User: An aspartate on one strand of the target pairs with two arginines from my 94-residue minibinder. The target is a bacterial GCN5-related N-acetyltransferase.

Target sequence: MTYVREGRPEETAELTGLALRSKAHWGYDEAFMAACRDELTVTPDDMAHGRTVVAEQDGRILGFTTLAGEPPEGALAMMFVEPDAIGRGVGRLLFEHTVARARRSGFVRLTIDADPNAESFYTAMGAVRIGSTPSGSVPGRALPLLELGLVGRRAD

Starting binder: MSLQEELQELLDIGDEIKKNLGKPIAEELLERYYKLVNEMRKKTKDQKLKHLLNYFAVGAERIVTRGKYLYYYRKSKNILLRWIKEKGIKVKVS

The two are predicted to dock like this:
Amino acid sequence: MTYVREGRPEETAELTGLALRSKAHWGYDEAFMAACRDELTVTPDDMAHGRTVVAEQDGRILGFTTLAGEPPEGALAMMFVEPDAIGRGVGRLLFEHTVARARRSGFVRLTIDADPNAESFYTAMGAVRIGSTPSGSVPGRALPLLELGLVGRRAD
Amino acid sequence: MSLQEELQELLDIGDEIKKNLGKPIAEELLERYYKLVNEMRKKTKDQKLKHLLNYFAVGAERIVTRGKYLYYYRKSKNILLRWIKEKGIKVKVS
Repeated sequence: MTYVREGRPEETAELTGLALRSKAHWGYDEAFMAACRDELTVTPDDMAHGRTVVAEQDGRILGFTTLAGEPPEGALAMMFVEPDAIGRGVGRLLFEHTVARARRSGFVRLTIDADPNAESFYTAMGAVRIGSTPSGSVPGRALPLLELGLVGRRAD
Repeated sequence: MSLQEELQELLDIGDEIKKNLGKPIAEELLERYYKLVNEMRKKTKDQKLKHLLNYFAVGAERIVTRGKYLYYYRKSKNILLRWIKEKGIKVKVS
């Protein structure tokens, strides 16, 4: 059974490794991965205050998310799933848990700087592309900028 | 300007942006910030520094354009500061 729990401070190196494997799975070369390493590094600050949650099965972490910001507006700053867990519903489980947590915390909107390879996942989950944002890791590269509204869907 | 002086100026502009979020001057400071970053990137042959300058500039832009959450700015600044320390360059950090 896969369940979601808060990440632990001692797990930053494990989560960094997971993020790197997940990103590399899209086929990015070594130079591109080296450029992304700093942004993909999970820090103790990322683990504080329940910002990071992990999906765990049989003692193995299969993926994680990190929320950034303070209500009412924030970002889904990181979301990564182990390559061998892709297609098993782990991403949806993490996303839905994180959204529920964000709503309970008072967020009304989240932004997502999406890897192009993950954009379709986020739009399937209800996010909307609102533009582009510069990549922090690769000069001159722009990323899809997505938005997820957390309040007033059908009741608008 | 020396590399140390350029790095100090960049950090100082970032601090002024943070102090002035939501005010028109923050956008003017961001323009100065990007101008300095671009000049430094053209001058340096250090590929790691080129990367860190871009990362820090985008972090500062995000706090100006996306409001108050400091996550991207703080993360990028801390990584740049680590590189500065590793190179033995002395800067003042507020």

Expert: That is the target's D113, met by the binder's R62 and R66. Binder helix 3 also runs along the target's P134 to P139 stretch, while helix 4 faces its D38 and D46. All structures and binding effects here are computed predictions, not measurements.

User: The first trial is I to F at position 79, in helix 4, where the isoleucine rests against target D38. Tell me whether that affects binding.

Expert: It seems to: predicted binding improves. F79 keeps that contact and reaches target T41, probably because the ring covers more surface. Although binder H51 loses touch with target S137, the mutation carries forward.

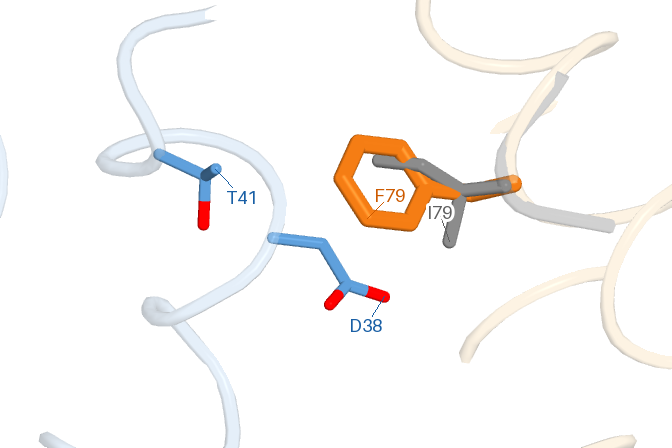
I79F beside target D38 and T41, with the old side chain gray, the new one orange and target residues blue. The close-ups each come from a single predicted structure, whose polar contacts are dashed; the discussion ignores those that don't recur across predictions.

User: In helix 3, N54 hydrogen-bonds to the target backbone at S135 and G136 and touches P139. Would N to H at position 54 beat the best design so far?

Expert: Most likely, yes. H54 keeps the S135 bond and lies against G136 and P139, while binder R62 loses a salt bridge to target E39. A flat, polar ring may suit this exposed backbone by both bonding and packing. H54 stays.

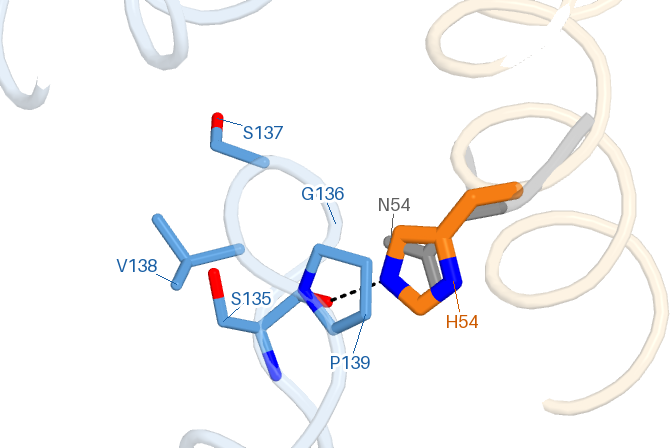
N54H beside target residues S135 to P139.

User: R66 forms a salt bridge with target D113 and a hydrogen bond with T133; F79 contacts target D38, T41 and T43. After R to S at position 66 and F to H at position 79, is binding more or less avid?

Expert: Far less avid, the predictions suggest, and no reliable binding pose emerges. Serine cannot make the salt bridge and histidine is more polar than phenylalanine, but their effects can't be separated.

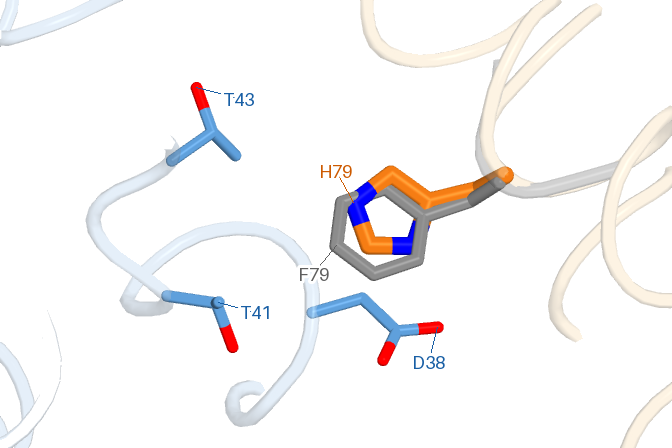
F79H overlaid on the earlier pose, near target D38, T41 and T43.

User: In helix 3, L52 grazes target D38 and E61 grazes target P134. Suppose someone swaps in L to Y at position 52 and E to R at position 61. Is that an upgrade?

Expert: No, a large predicted downgrade. Both new side chains settle against those same neighbors, and binder R62 regains target E39, while binder Y55 loses target D38. These contacts don't explain so large a drop.

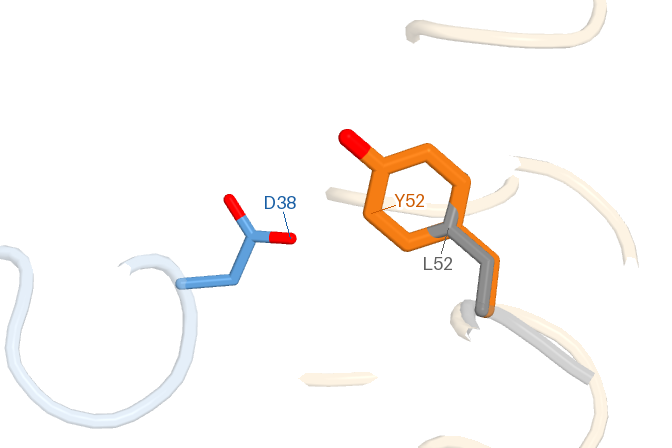
L52Y next to target D38.

User: H54 bonds to the target's S135 backbone and lies against G136 and P139. Should H to M at position 54 be avoided?

Expert: Yes, predicted binding drops sharply, with no dependable pose. Asparagine and histidine can both donate a hydrogen bond to that backbone; methionine's side chain cannot, which may be the problem.

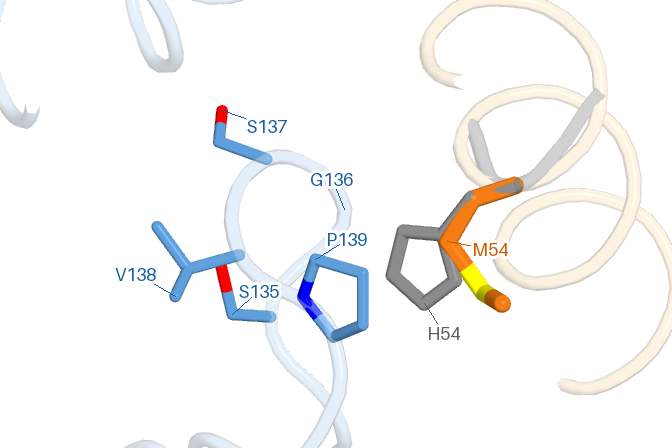
H54M overlaid on the earlier pose, beside target S135 to P139.

User: The binder's loop residue Y69 contacts target G69, E73, G74 and A75 and hydrogen-bonds to T111. F79 covers target D38, T41 and T43. Do Y to W at position 69 and F to L at position 79 affect binding?

Expert: They seem to: modelled binding weakens greatly, and the binder's placement becomes uncertain. Tryptophan may be too bulky, or leucine may cover too little; either could be responsible.

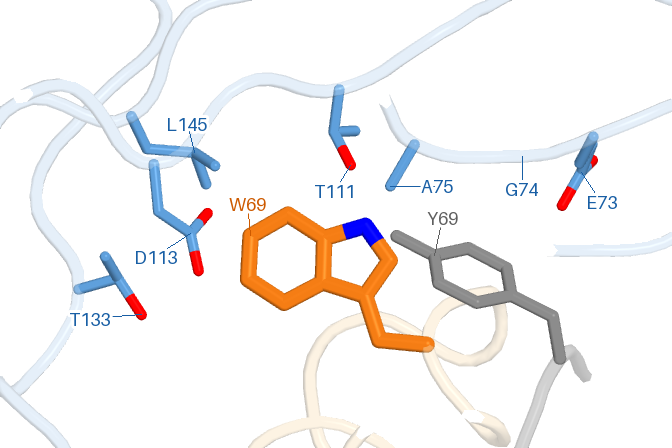
Y69W overlaid on the earlier pose, near target E73, G74, A75 and T111.

User: In helix 4, K75 forms a salt bridge with target D46 and bonds to the backbone of E39 and T41. If K to E at position 75 were built, would it beat the best design so far?

Expert: Probably not; it is predicted to fall far short, with no trustworthy pose. Glutamate likely repels the acidic patch, and it cannot donate hydrogen bonds to backbone carbonyls.

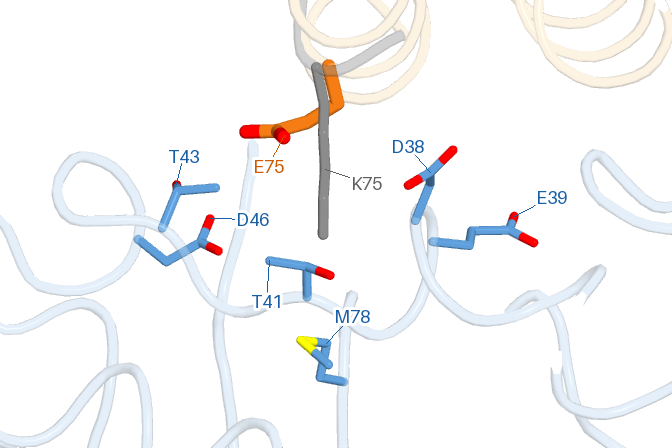
K75E among target D38, E39, T41 and D46.

User: R62 pairs with target D113 and bonds to the P134 backbone, while Y69 spans target G69 and E73 to A75 and bonds to T111. After R to K at position 62 and Y to N at position 69, is binding more or less avid?

Expert: More avid, according to the prediction. K62 keeps just the D113 salt bridge, and N69 touches only target G69. The shrinking contacts don't explain the gain, and neither mutation can be credited alone. Both carry forward.

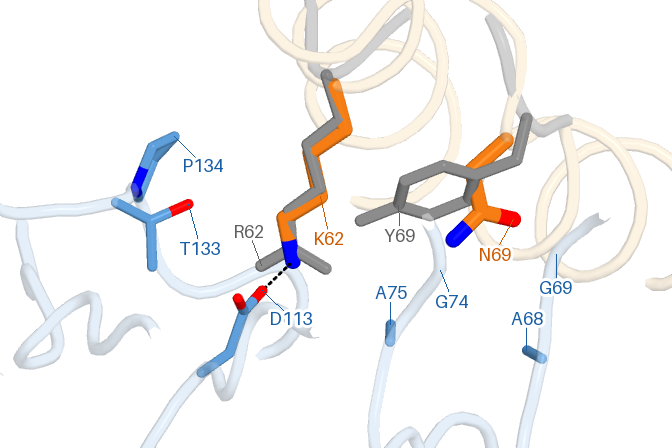
R62K and Y69N, with target G69, G74, A75, D113 and P134.

User: K62 now pairs with target D113. Would swapping in K to L at position 62 be an upgrade?

Expert: No, a steep downgrade in predicted binding. The binder adopts a different pose, with L62 against target L145. Arginine and lysine both supply a positive charge for D113, which probably helps hold the binder in place.

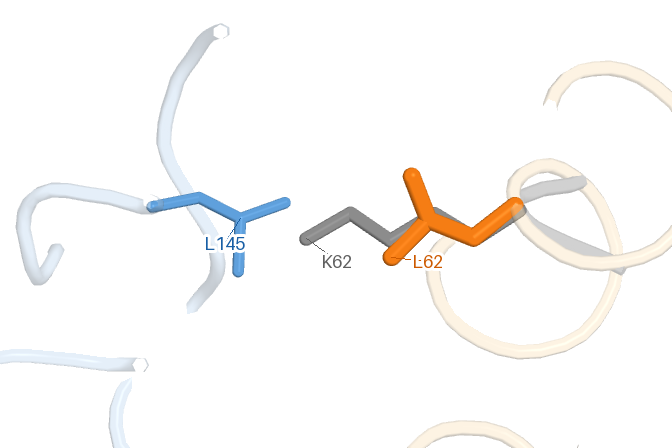
K62L near target L145, with the old binder overlaid on the new pose.

User: L52 brushes target D38, and H54 engages target S135, G136 and P139. Should L to M at position 52 with H to N at position 54 be avoided?

Expert: Yes, computed binding drops. M52 still only brushes D38, and N54 recovers its G136 backbone bond. Binder H51 loses its bond to target D38, though light contacts appear elsewhere. The decline fits histidine's earlier advantage at 54, but M52 may contribute.

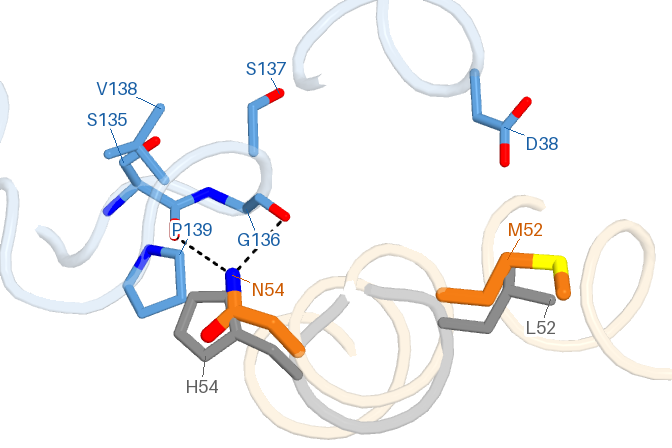
L52M and H54N, with target D38 and S135 to P139.

User: Q47, in helix 3, has no lasting contact with the target. Tell me whether Q to E at position 47 affects binding.

Expert: It doesn't appear to in the model. E47 also stays clear of the target, so its charge probably matters little. Q47 remains.

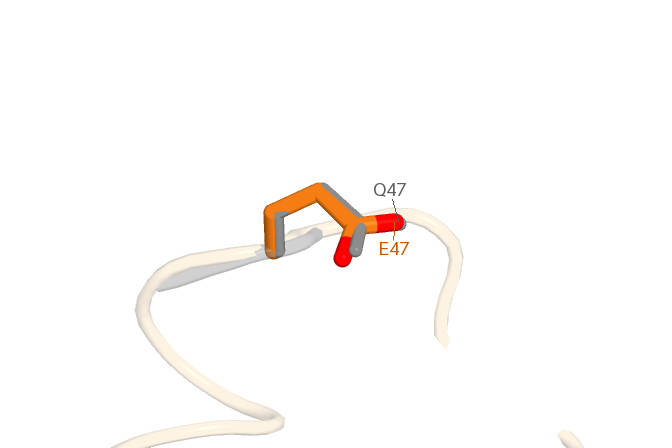
Q47E, with no target residue close enough to draw.

User: R66 engages target D113 and T133. Assuming R to E at position 66 were built, would it beat the best design so far?

Expert: Probably not; predicted binding is far weaker. The pose changes, leaving E66 just skimming target R109. Repulsion from D113 is plausible, though losing the salt bridge may suffice, since the variant with serine here also fares badly.

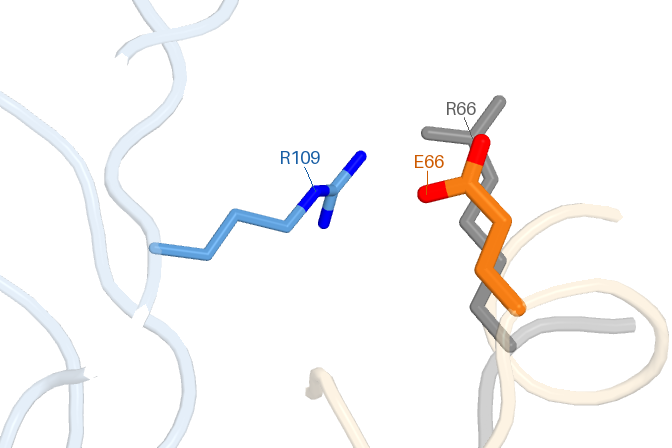
R66E near target R109, with the old binder overlaid on the new pose.

User: In helix 4, Y71 hydrogen-bonds to target D46 and packs against it, A68 and A77. After Y to R at position 71, is binding more or less avid?

Expert: Apparently neither; predicted binding looks unchanged. R71 keeps both alanine contacts and forms a salt bridge with D46, but binder K75 loses its own. Binder Y72 also shifts from target A75 to E39. One salt bridge seems to replace another, and Y71 stays.

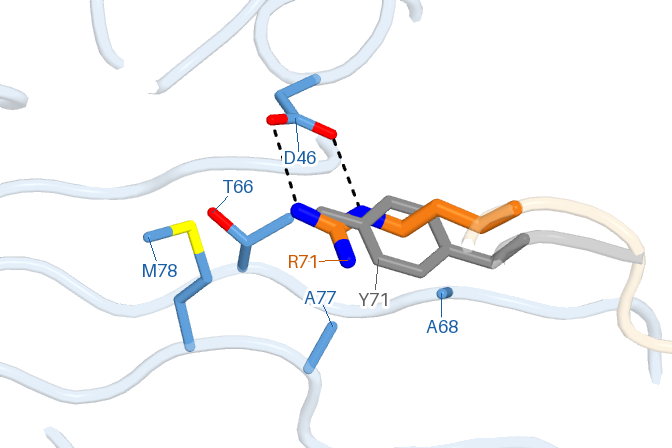
Y71R beside target D46, A68 and A77.

User: The binder's loop residue K68 makes no persistent target contact. Suppose someone swaps in K to N at position 68. Is that an upgrade?

Expert: No, more of a wash in the predictions. N68 makes none either, so this charge seems dispensable. The best design so far stands.

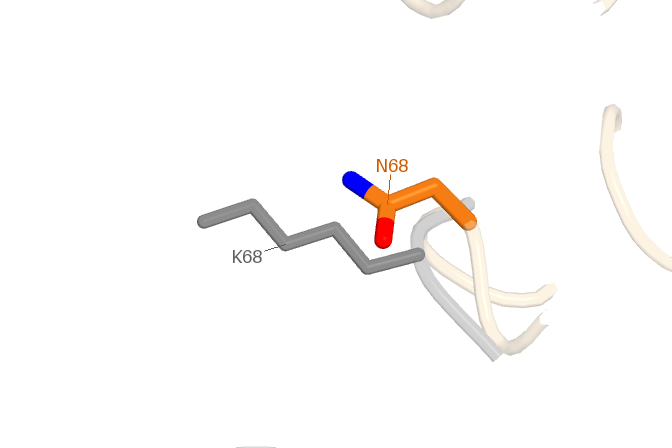
K68N, with no target residue in drawing range.

User: In helix 3, K48 by now only grazes target D38, while H51 hydrogen-bonds to it. Should K to D at position 48 with H to V at position 51 be avoided?

Expert: Not necessarily; the pair is predicted to be neutral, and it isn't kept. D48 sits clear of the target, V51 brushes target A35, and binder F79 picks up target T43. The histidine's bond to D38 appears expendable, at least in this combination.

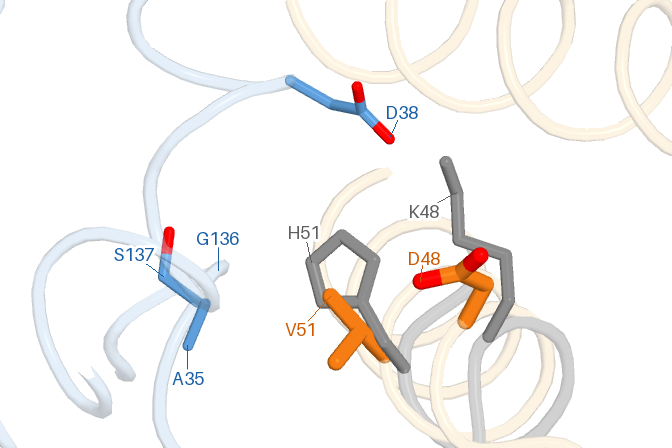
K48D and H51V, near target A35 and D38.

User: Neither K45, in a binder loop, nor Q47 steadily touches the target. Do K to E at position 45 and Q to E at position 47 affect binding?

Expert: They don't appear to; computed binding is about the same, so neither is adopted. Both glutamates stay off the interface, presumably too far from the target's acidic residues to matter.

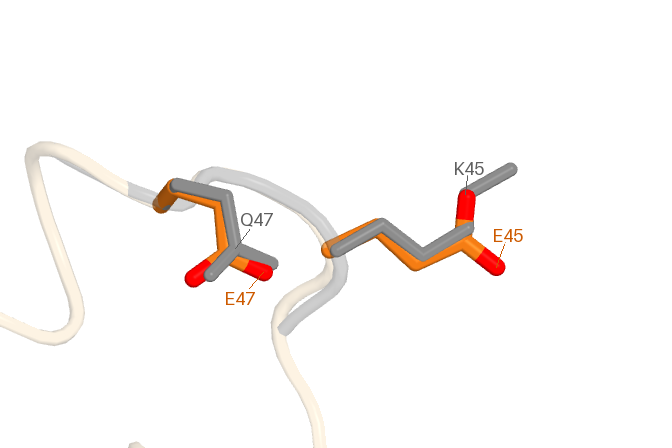
K45E and Q47E, with no target residue near enough to show.

User: H54 sits on target S135, G136 and P139, and Y71 on target D46, A68 and A77. Would H to F at position 54 with Y to A at position 71 beat the best design so far?

Expert: Probably not; it is expected to fall far short, and no convincing pose is found. Phenylalanine offers a ring without a hydrogen-bond donor, and alanine is likely too short to reach D46. Either loss could matter.

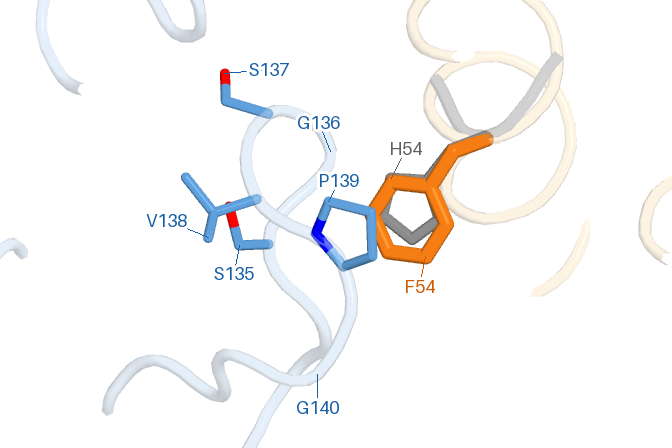
H54F overlaid on the earlier pose, beside target S135 to G140.

User: Which design is best overall?

Expert: The one combining I79F, N54H, R62K and Y69N. It is predicted to bind far better than the start, with a confidently modelled interface.

Final binder: MSLQEELQELLDIGDEIKKNLGKPIAEELLERYYKLVNEMRKKTKDQKLKHLLHYFAVGAEKIVTRGKNLYYYRKSKNFLLRWIKEKGIKVKVS

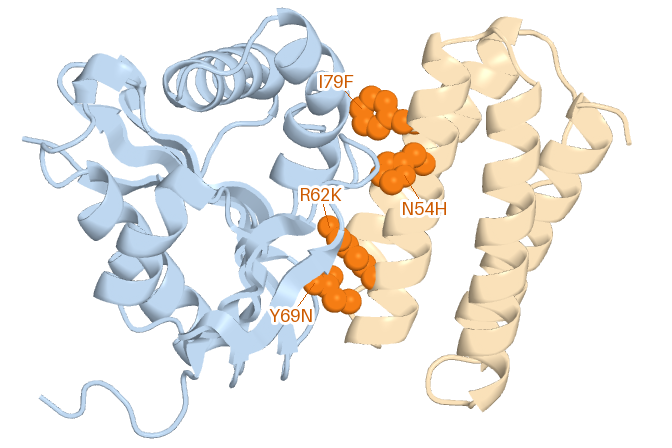
The final complex, with the target pale blue, the binder pale orange and changed side chains as orange spheres.

User: What does this target want from a binder?

Expert: The predictions favor positive charges facing its aspartates: binder K62 and R66 at target D113, and binder K75 at target D46. Along the target's P134 to P139 stretch, they favor a side chain at 54 that can bond to backbone, with histidine ahead of asparagine; binder Y55 and V58 pack alongside, though neither is varied. Phenylalanine beats isoleucine at 79, over target D38 and T41. Tyrosine and arginine serve equally at 71, and asparagine suffices at 69 when paired with K62.

Binder positions 45, 47 and 68 look tolerant, as do 48 and 51 changed together. The predictions argue against glutamate at 66 or 75, a hydrophobic replacement at 54 or 62, and the pairing of Y52 with R61.